# Nanobody design review: Bacteroidota arsenate reductase

The target is arsenate reductase (glutaredoxin) from Bacteroidota.

Target sequence: MMIQILHNNRCSKSRCALQYLENEHIAHQVIPYLENPLNKEELRELINKLGITPEALVRKNEAVYKEHYQDKTFSDEEWISILTENPILIERPIVIKGNKAVIGRPLETVVELLKA

Starting nanobody, numbered sequentially along the chain: QVQLQESGGGLVQAGGSLRLSCAASERTDNIWYMGWFRQGPGKEREFAAAISWILGTTYYADSVKGRFTISRDNDKNTVYLQMNSLKPDDTAVYYCAAQPIENRYDYSDERGYAYWGQGTQVTVSS

Predicted structure:
């Protein structure tokens, strides 16, 4: 089953996960989600594979979060719209195996996904 | 580069079914969508269906929604278009196409599709 990774080369955790896949000779596709953002339907499917709330995917240390979304309450659908419009807010890396996905923080989550 | 080869076209009576296949090359290019476009006699080529290569999300033109089903076999690098309840208006050359990640357009916009098959004829008789 083909493995996909949402990857940001500027992120050390993302590079760590990618290096693990390379070192283990696991065939994979890299998704440069910042340059080629997911649409809403694709993001919903990703969140379903992750099994988390949309808010749990949000990076709260980003400037755009602090300027526009901090101290406000949003529904799941509103968070999906916000993440679609602001892909930098999406936590990374994300590793996808079939109908399941994990946030690769720590790396052990990726190792466990690939064993299943 | 990605090479695409269609199969499964042919002649069918109205109300019948056909299944088109599109085999992609072994190369692991960064493909975002695989899609089917069609061109009927005297018409411009139009979008029919697409599937996200990665996430499996499916998209359909209104004219085929509910009758056509696009699917992917990850093990075979193959995309299928199951066409049911066929009508004479479905008569067209059907093209398989692939949109690479670096050339991102909407799933229905043929300008985003850099790789195209040769096309396979589907003829639906009354």
């Amino acid at each position: 089953m083909m493995i996909q990774i949402l990857h940001n080369n500027r992120c050390s955790k993302s590079r760590c996960a990618l290096q693990y896949l390379e070192n283990e000779h696991i065939a994979h596709q890299v998704i440069p989600y910042l340059e080629n953002p997911l649409n809403k339907e694709e993001l919903r499917e990703l969140i379903n594979k992750l099994g988390i709330t949309p808010e749990a995917l949000v990076r709260k240390n980003e400037a755009v979060y602090k300027e526009h979304y901090q101290d406000k309450t949003f529904s799941d659908e509103e968070w999906i719209s916000i993440l679609t419009e602001n892909p930098i807010l999406i936590e990374r890396p994300i590793v996808i195996k079939g109908n399941k996905a994990v946030i690769g923080r720590p790396l052990e989550t990726v190792v466990e996904l690939l064993k299943a | 580069q990605v090479q695409l080869q269609e199969s499964g076209g042919g002649l069918v009576q109205a109300g019948g079914s056909l299944r088109l296949s599109c085999a992609a090359s072994e190369r692991t290019d960064n493909i975002w969508y695989m899609g089917w476009f069609r061109q009927g006699p005297g018409k411009e080529r139009e979008f029919a269906a697409a599937i996200s290569w990665i996430l499996g999300t499916t998209y359909y033109a209104d004219s085929v929604k509910g009758r056509f089903t696009i699917s992917r076999d990850n093990d075979k690098n193959t995309v299928y278009l199951q066409m049911n309840s066929l009508k004479p208006d479905d008569t067209a050359v059907y093209y398989c196409a692939a949109q690479p990640i670096e050339n991102r357009y909407d799933y229905s916009d043929e300008r985003g599709y850099a790789y195209w098959g040769q096309g396979t004829q589907v003829t639906v008789s009354s």

All structures and binding effects described here are predicted by computation, and none has been measured.

## Round 1: D29N+Y33F

The CDR1 pair D29N+Y33F is predicted to be deleterious. In the starting design, binder Y33 hydrogen-bonds to target E42, while binder D29 only grazes target Q29. The variant has no reliable modelled pose. Phenylalanine lacks the hydroxyl that bonds to the glutamate, a plausible cause, although the two substitutions cannot be judged separately. The starting design remains the incumbent.

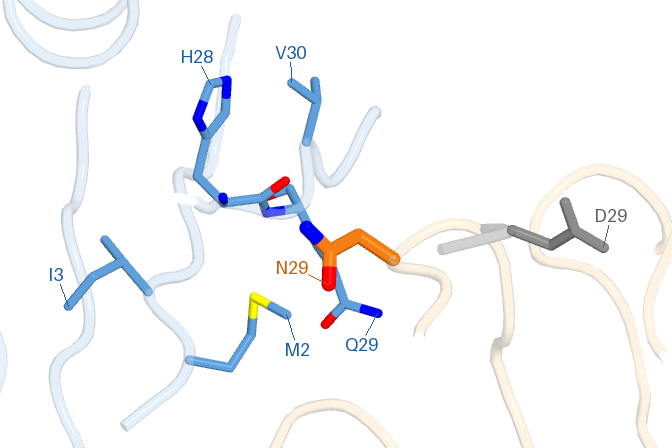
D29N is overlaid on the earlier pose, with the old side chain in gray, the new one in orange, and target M2, I3, H28, Q29 and V30 in blue. Dashes in these pictures mark polar contacts in a single prediction; only those that persist from model to model count as bonds in the text.

## Round 2: I54G

I54G, in CDR2, ranks worse than the incumbent and is dropped. The isoleucine rests against Q4 and I31 on the target's strands, and with glycine the binder cannot be placed with confidence. Removing the side chain probably costs that packing and may also loosen the loop.

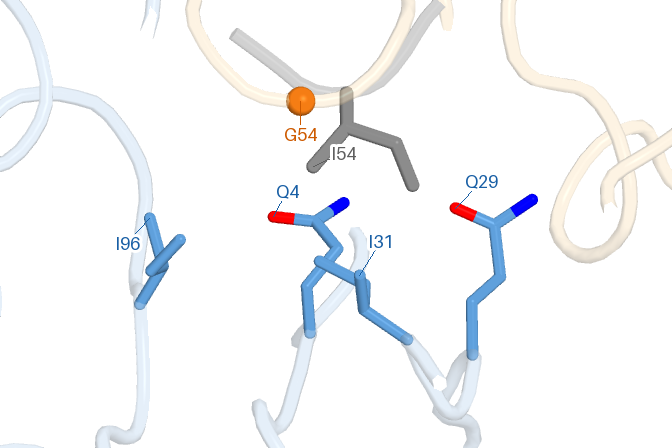
I54G is overlaid on the earlier pose beside target Q4, Q29, I31 and I96.

## Round 3: T57V

T57V, in CDR2, is predicted to stabilize the complex greatly. Threonine packs only against target E41, whereas valine lies along E41, E42 and E45 of the same helix. The two side chains are similar in shape, but valine has a methyl in place of the hydroxyl, which likely suits the aliphatic stems of these glutamates. The T57V design becomes the incumbent.

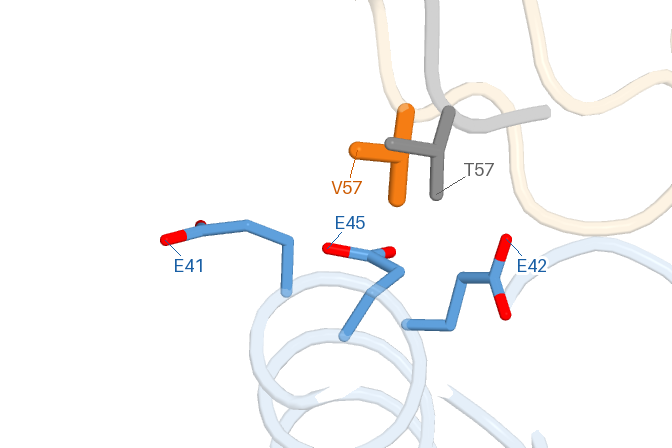
T57V is shown with target E41, E42 and E45.

## Round 4: W32Y

The CDR1 substitution W32Y is computed to be unfavorable. In the incumbent, tryptophan covers target I31, L38 and E42 and hydrogen-bonds to E42. Tyrosine keeps only the hydrogen bond. Packing also disappears between binder Y33 and target E42, and between binder R104 and target N36, suggesting that the broad indole helps seat other parts of the interface. Tryptophan stays.

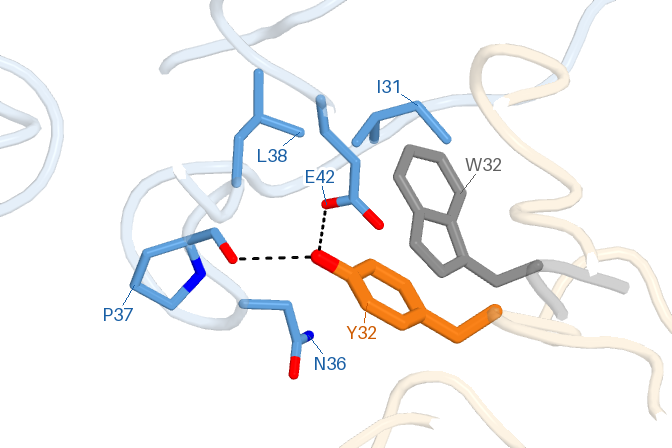
W32Y appears among target I31, N36, P37, L38 and E42.

## Round 5: L55Y

With L55Y in CDR2, the design ranks far worse. The incumbent's leucine sits against E42 and K49 on the target helix, while the tyrosine variant yields no dependable pose. A longer, rigid ring may not fit the space that leucine occupies, and the substitution is discarded.

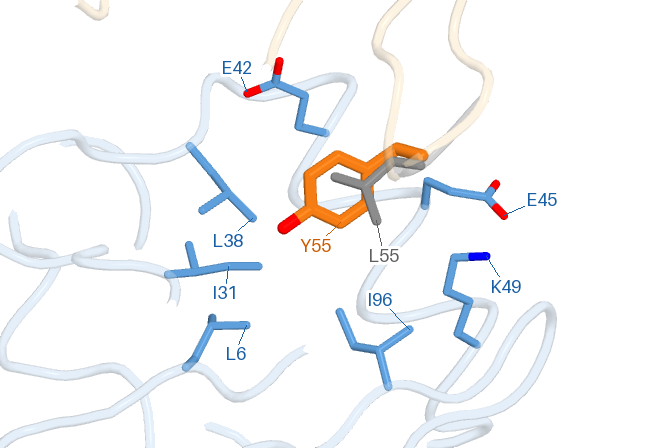
L55Y is shown with target L6, I31, L38, E42, E45, K49 and I96.

## Round 6: S52N

S52N, in CDR2, is predicted to be strongly beneficial. Serine makes no lasting contact with the target, but asparagine hydrogen-bonds to target E42, probably because its amide reaches farther than the serine hydroxyl. In CDR3, binder I101 also gains packing against target P32. The incumbent now carries S52N+T57V.

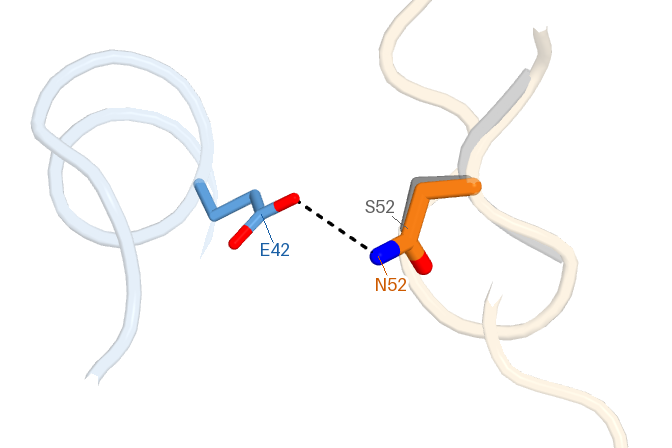
S52N is shown beside target E42.

## Round 7: Y33K+R104A

Together, Y33K+R104A are predicted to destabilize the complex severely. Binder Y33 both bonds to and packs against target E42, and lysine replaces those contacts with a salt bridge. In CDR3, R104 lies against target N36 and hydrogen-bonds to its backbone, whereas alanine scarcely reaches it. Neither the salt bridge nor a new backbone hydrogen bond between binder I101 and target N36 appears to compensate. Either substitution could be responsible, and neither is kept.

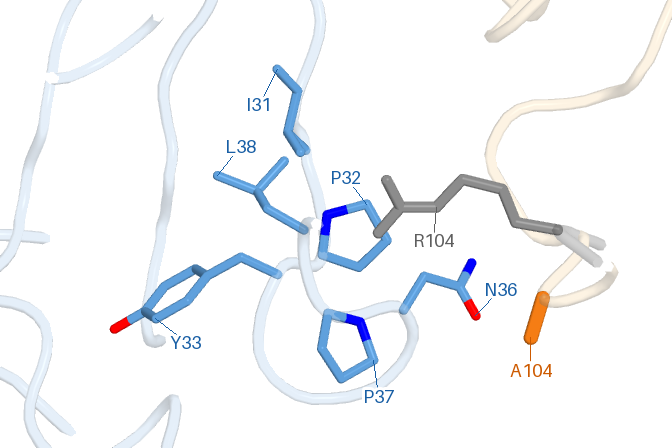
R104A is shown with target I31, P32, Y33, N36, P37 and L38.

## Round 8: Y107S

The CDR3 substitution Y107S ranks worse and is set aside. Tyrosine only brushes target N39, and serine has no persistent target contact. So small a change in contacts does not explain the result.

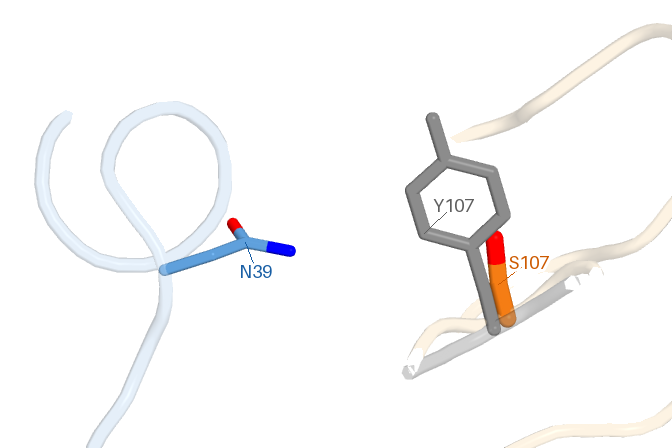
Y107S appears with target N39.

## Round 9: D29N+Y59I

D29N+Y59I is computed to be highly unfavorable. Binder residue 29 keeps its backbone hydrogen bond to target Q29 and adds packing against target M2. In CDR2, Y59 hydrogen-bonds to target N39 and E42, but isoleucine has no polar side-chain group and merely skims them. Binder W32 also loses its packing with target E42, as does binder I101 with target P32. The missing hydroxyl is a likely contributor, though the pair does not isolate it. The incumbent stands.

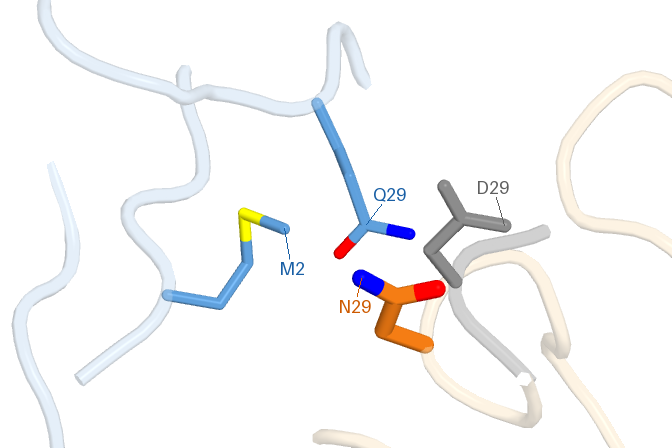
D29N is shown with target M2 and Q29.

## Round 10: N52Y

N52Y is predicted to be strongly deleterious. The incumbent's asparagine hydrogen-bonds to target E42, and with tyrosine no trustworthy arrangement of the complex emerges. The ring is probably too bulky for a spot where several binder side chains converge on one glutamate, and it is not adopted.

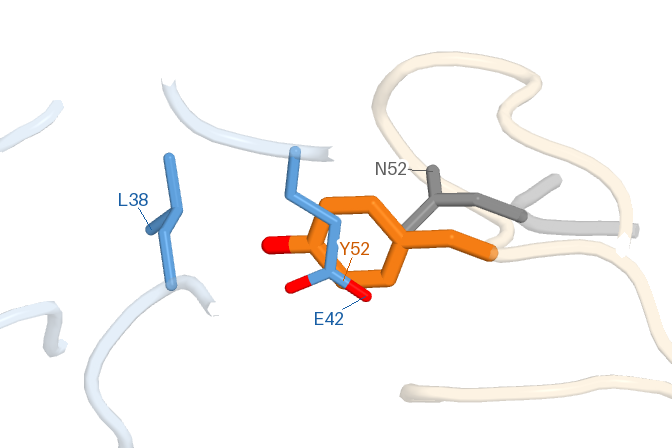
N52Y is shown with target L38 and E42.

## Round 11: N52T

N52T ranks far worse than the incumbent. Threonine still hydrogen-bonds to target E42 and adds packing against it, and binder W32 gains a hydrogen bond to the same residue, so the contacts do not account for the drop. Since serine, threonine and tyrosine all trail asparagine, the reach and geometry of the amide may matter more than simply having a donor. Asparagine is retained.

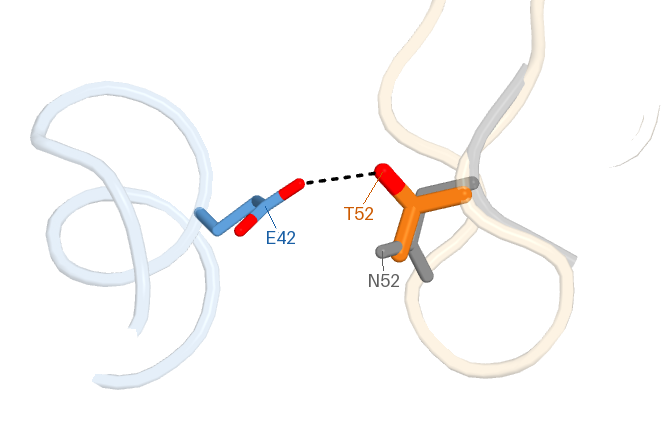
N52T appears beside target E42.

## Round 12: Y59R

Y59R is predicted to destabilize the complex. Arginine gives up the tyrosine's hydrogen bonds to target N39 and E42 and instead leans on target E41. Binder N52 loses its bond to E42 as well, although binder L55 gains packing with target E45. Even beside an acidic helix, positive charge seems a poor replacement for a well-placed hydroxyl. Tyrosine stays.

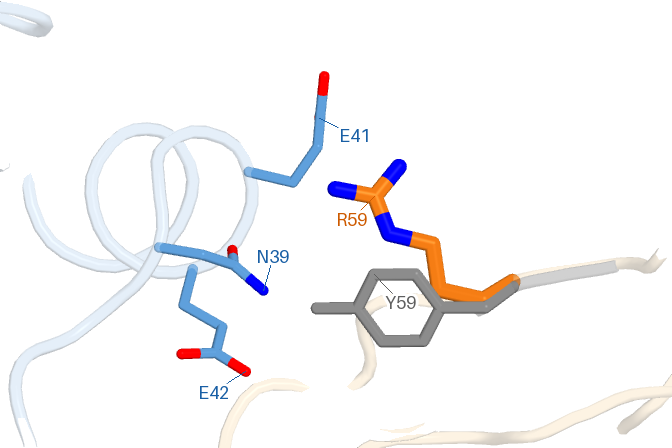
Y59R is shown with target N39, E41 and E42.

## Round 13: I54T

The substitution I54T is computed to be unfavorable and is dropped. Isoleucine spans target Q4 and I31, while the smaller, more polar threonine holds only Q4. Binder I101 picks up contact with target I31, apparently without making up the difference. As with glycine, the result suggests that this position benefits from nonpolar bulk.

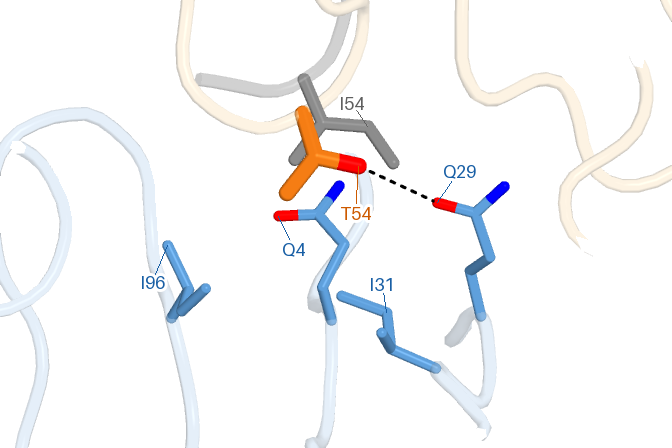
I54T is shown with target Q4, Q29, I31 and I96.

## Round 14: D29E+R104L

The design with D29E+R104L ranks worse. Glutamate at binder position 29 preserves the backbone hydrogen bond to target Q29. Leucine at binder position 104 still packs against target N36, but its side chain cannot donate the arginine's hydrogen bond to that residue's backbone. Alanine loses this bond too, which points to a role for it, although both arginine replacements come with a second substitution. The incumbent is unchanged.

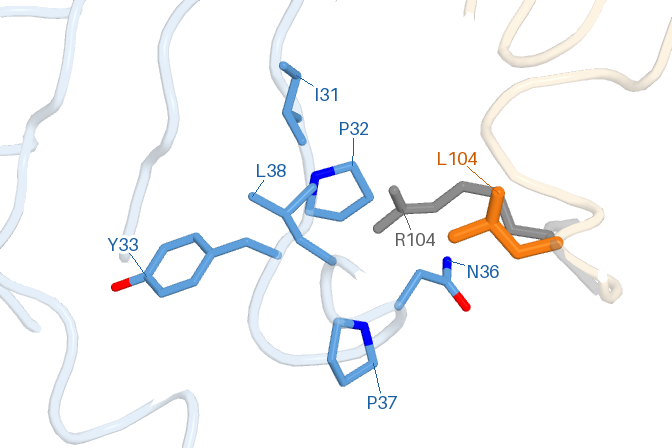
R104L appears among target I31, P32, Y33, N36, P37 and L38.

## Round 15: I54R

I54R is predicted to be highly deleterious. Where isoleucine nestles against target Q4 and I31, the arginine variant gives no credible pose. A long, charged side chain presumably fits this patch poorly, consistent with the preference for a compact hydrophobic group inferred from glycine and threonine. Isoleucine remains.

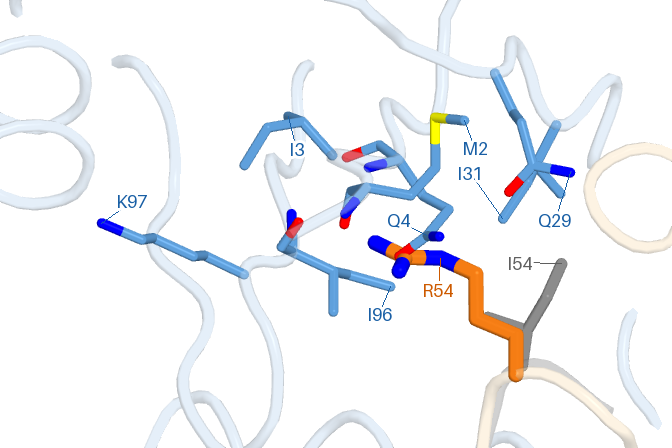
I54R is overlaid on the earlier pose with target M2, I3, Q4, Q29, I31, I96 and K97.

## Round 16: N30H

N30H, in CDR1, is predicted to be neutral. Histidine packs against target Q29, which asparagine hardly contacts. Meanwhile, binder D29 loses its backbone hydrogen bond to Q29, and binder I101 loses its packing with target P32. The gain and losses may cancel, and the incumbent keeps its place.

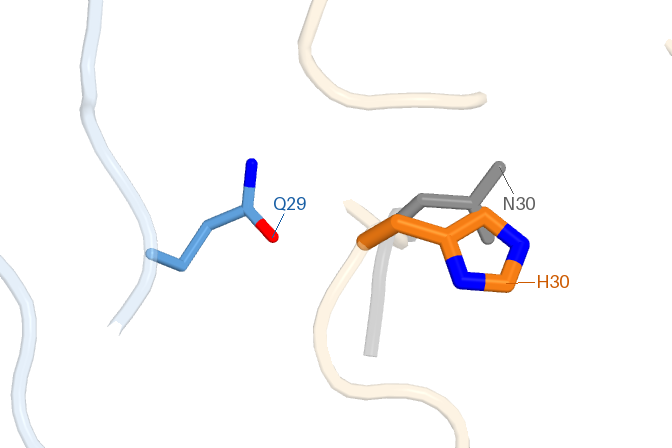
N30H is shown beside target Q29.

## Round 17: E102V+Y105R

The CDR3 pair E102V+Y105R is computed to be favorable. Binder E102 has only marginal contact with target N36, and valine has no consistent partner on the target. Neither tyrosine nor arginine at binder position 105 engages it steadily. The new contact comes from nearby R104, which adds a hydrogen bond to the backbone of target P32. The pair may reshape the loop, or its more positive charge may suit the acidic site, but neither substitution can be credited alone. Both are carried forward.

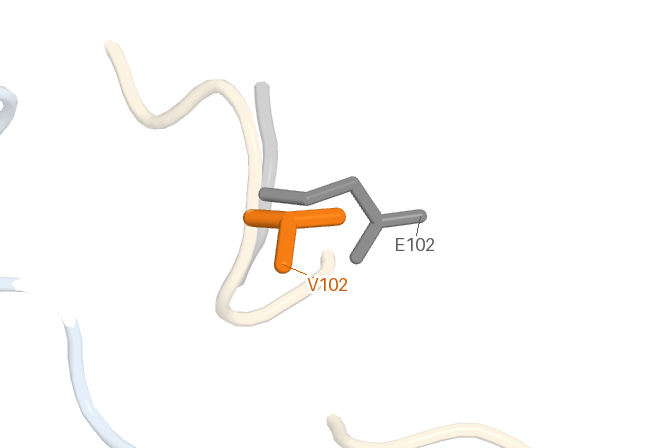
E102V is shown with no target residue near enough to be drawn.

## The resulting design: S52N+T57V+E102V+Y105R

The best design overall carries S52N+T57V+E102V+Y105R. It ranks far better than the starting nanobody, and its interface is predicted with confidence.

Final sequence: QVQLQESGGGLVQAGGSLRLSCAASERTDNIWYMGWFRQGPGKEREFAAAINWILGVTYYADSVKGRFTISRDNDKNTVYLQMNSLKPDDTAVYYCAAQPIVNRRDYSDERGYAYWGQGTQVTVSS

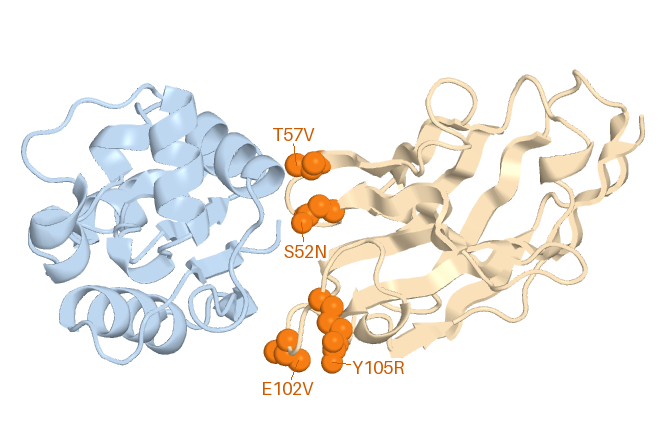
The whole final complex shows the target in pale blue and the binder in pale orange, with side chains that differ from the start as orange spheres.

## What this target wants from a binder

The predictions favor a binder that surrounds target E42 with neutral hydrogen-bond donors: Y33, N52 and Y59, the last also bonding to target N39. Single substitutions support asparagine at 52 and tyrosine at 59, while the case for binder Y33 rests on its contacts and on paired substitutions.

Around this polar center, they favor hydrophobic side chains of suitable size. Binder V57 and L55 lie along the target helix from E41 to K49, and the large ring of binder W32 covers target I31, L38 and E42. Binder I54 meets the strand at target Q4. The advantage of valine over threonine at 57 suggests that even a glutamate-rich surface can reward nonpolar packing.

In CDR3, the favored arrangement has I101 against target Q29 and R104 bonding to the backbone of target P32 and N36, although the contribution of neither is isolated. Binder V102 and R105 are preferred as a pair despite lacking steady contacts, so indirect effects deserve attention.

The predictions disfavor tyrosine at binder positions 52 and 55, serine or threonine at 52, and glycine, threonine or arginine at 54. They also disfavor shrinking W32 to tyrosine or Y107 to serine. Designs that swap a tyrosine bonded to target E42 for a positive residue rank worse, so at this glutamate, shape and hydrogen-bond geometry appear to be better guides than charge alone.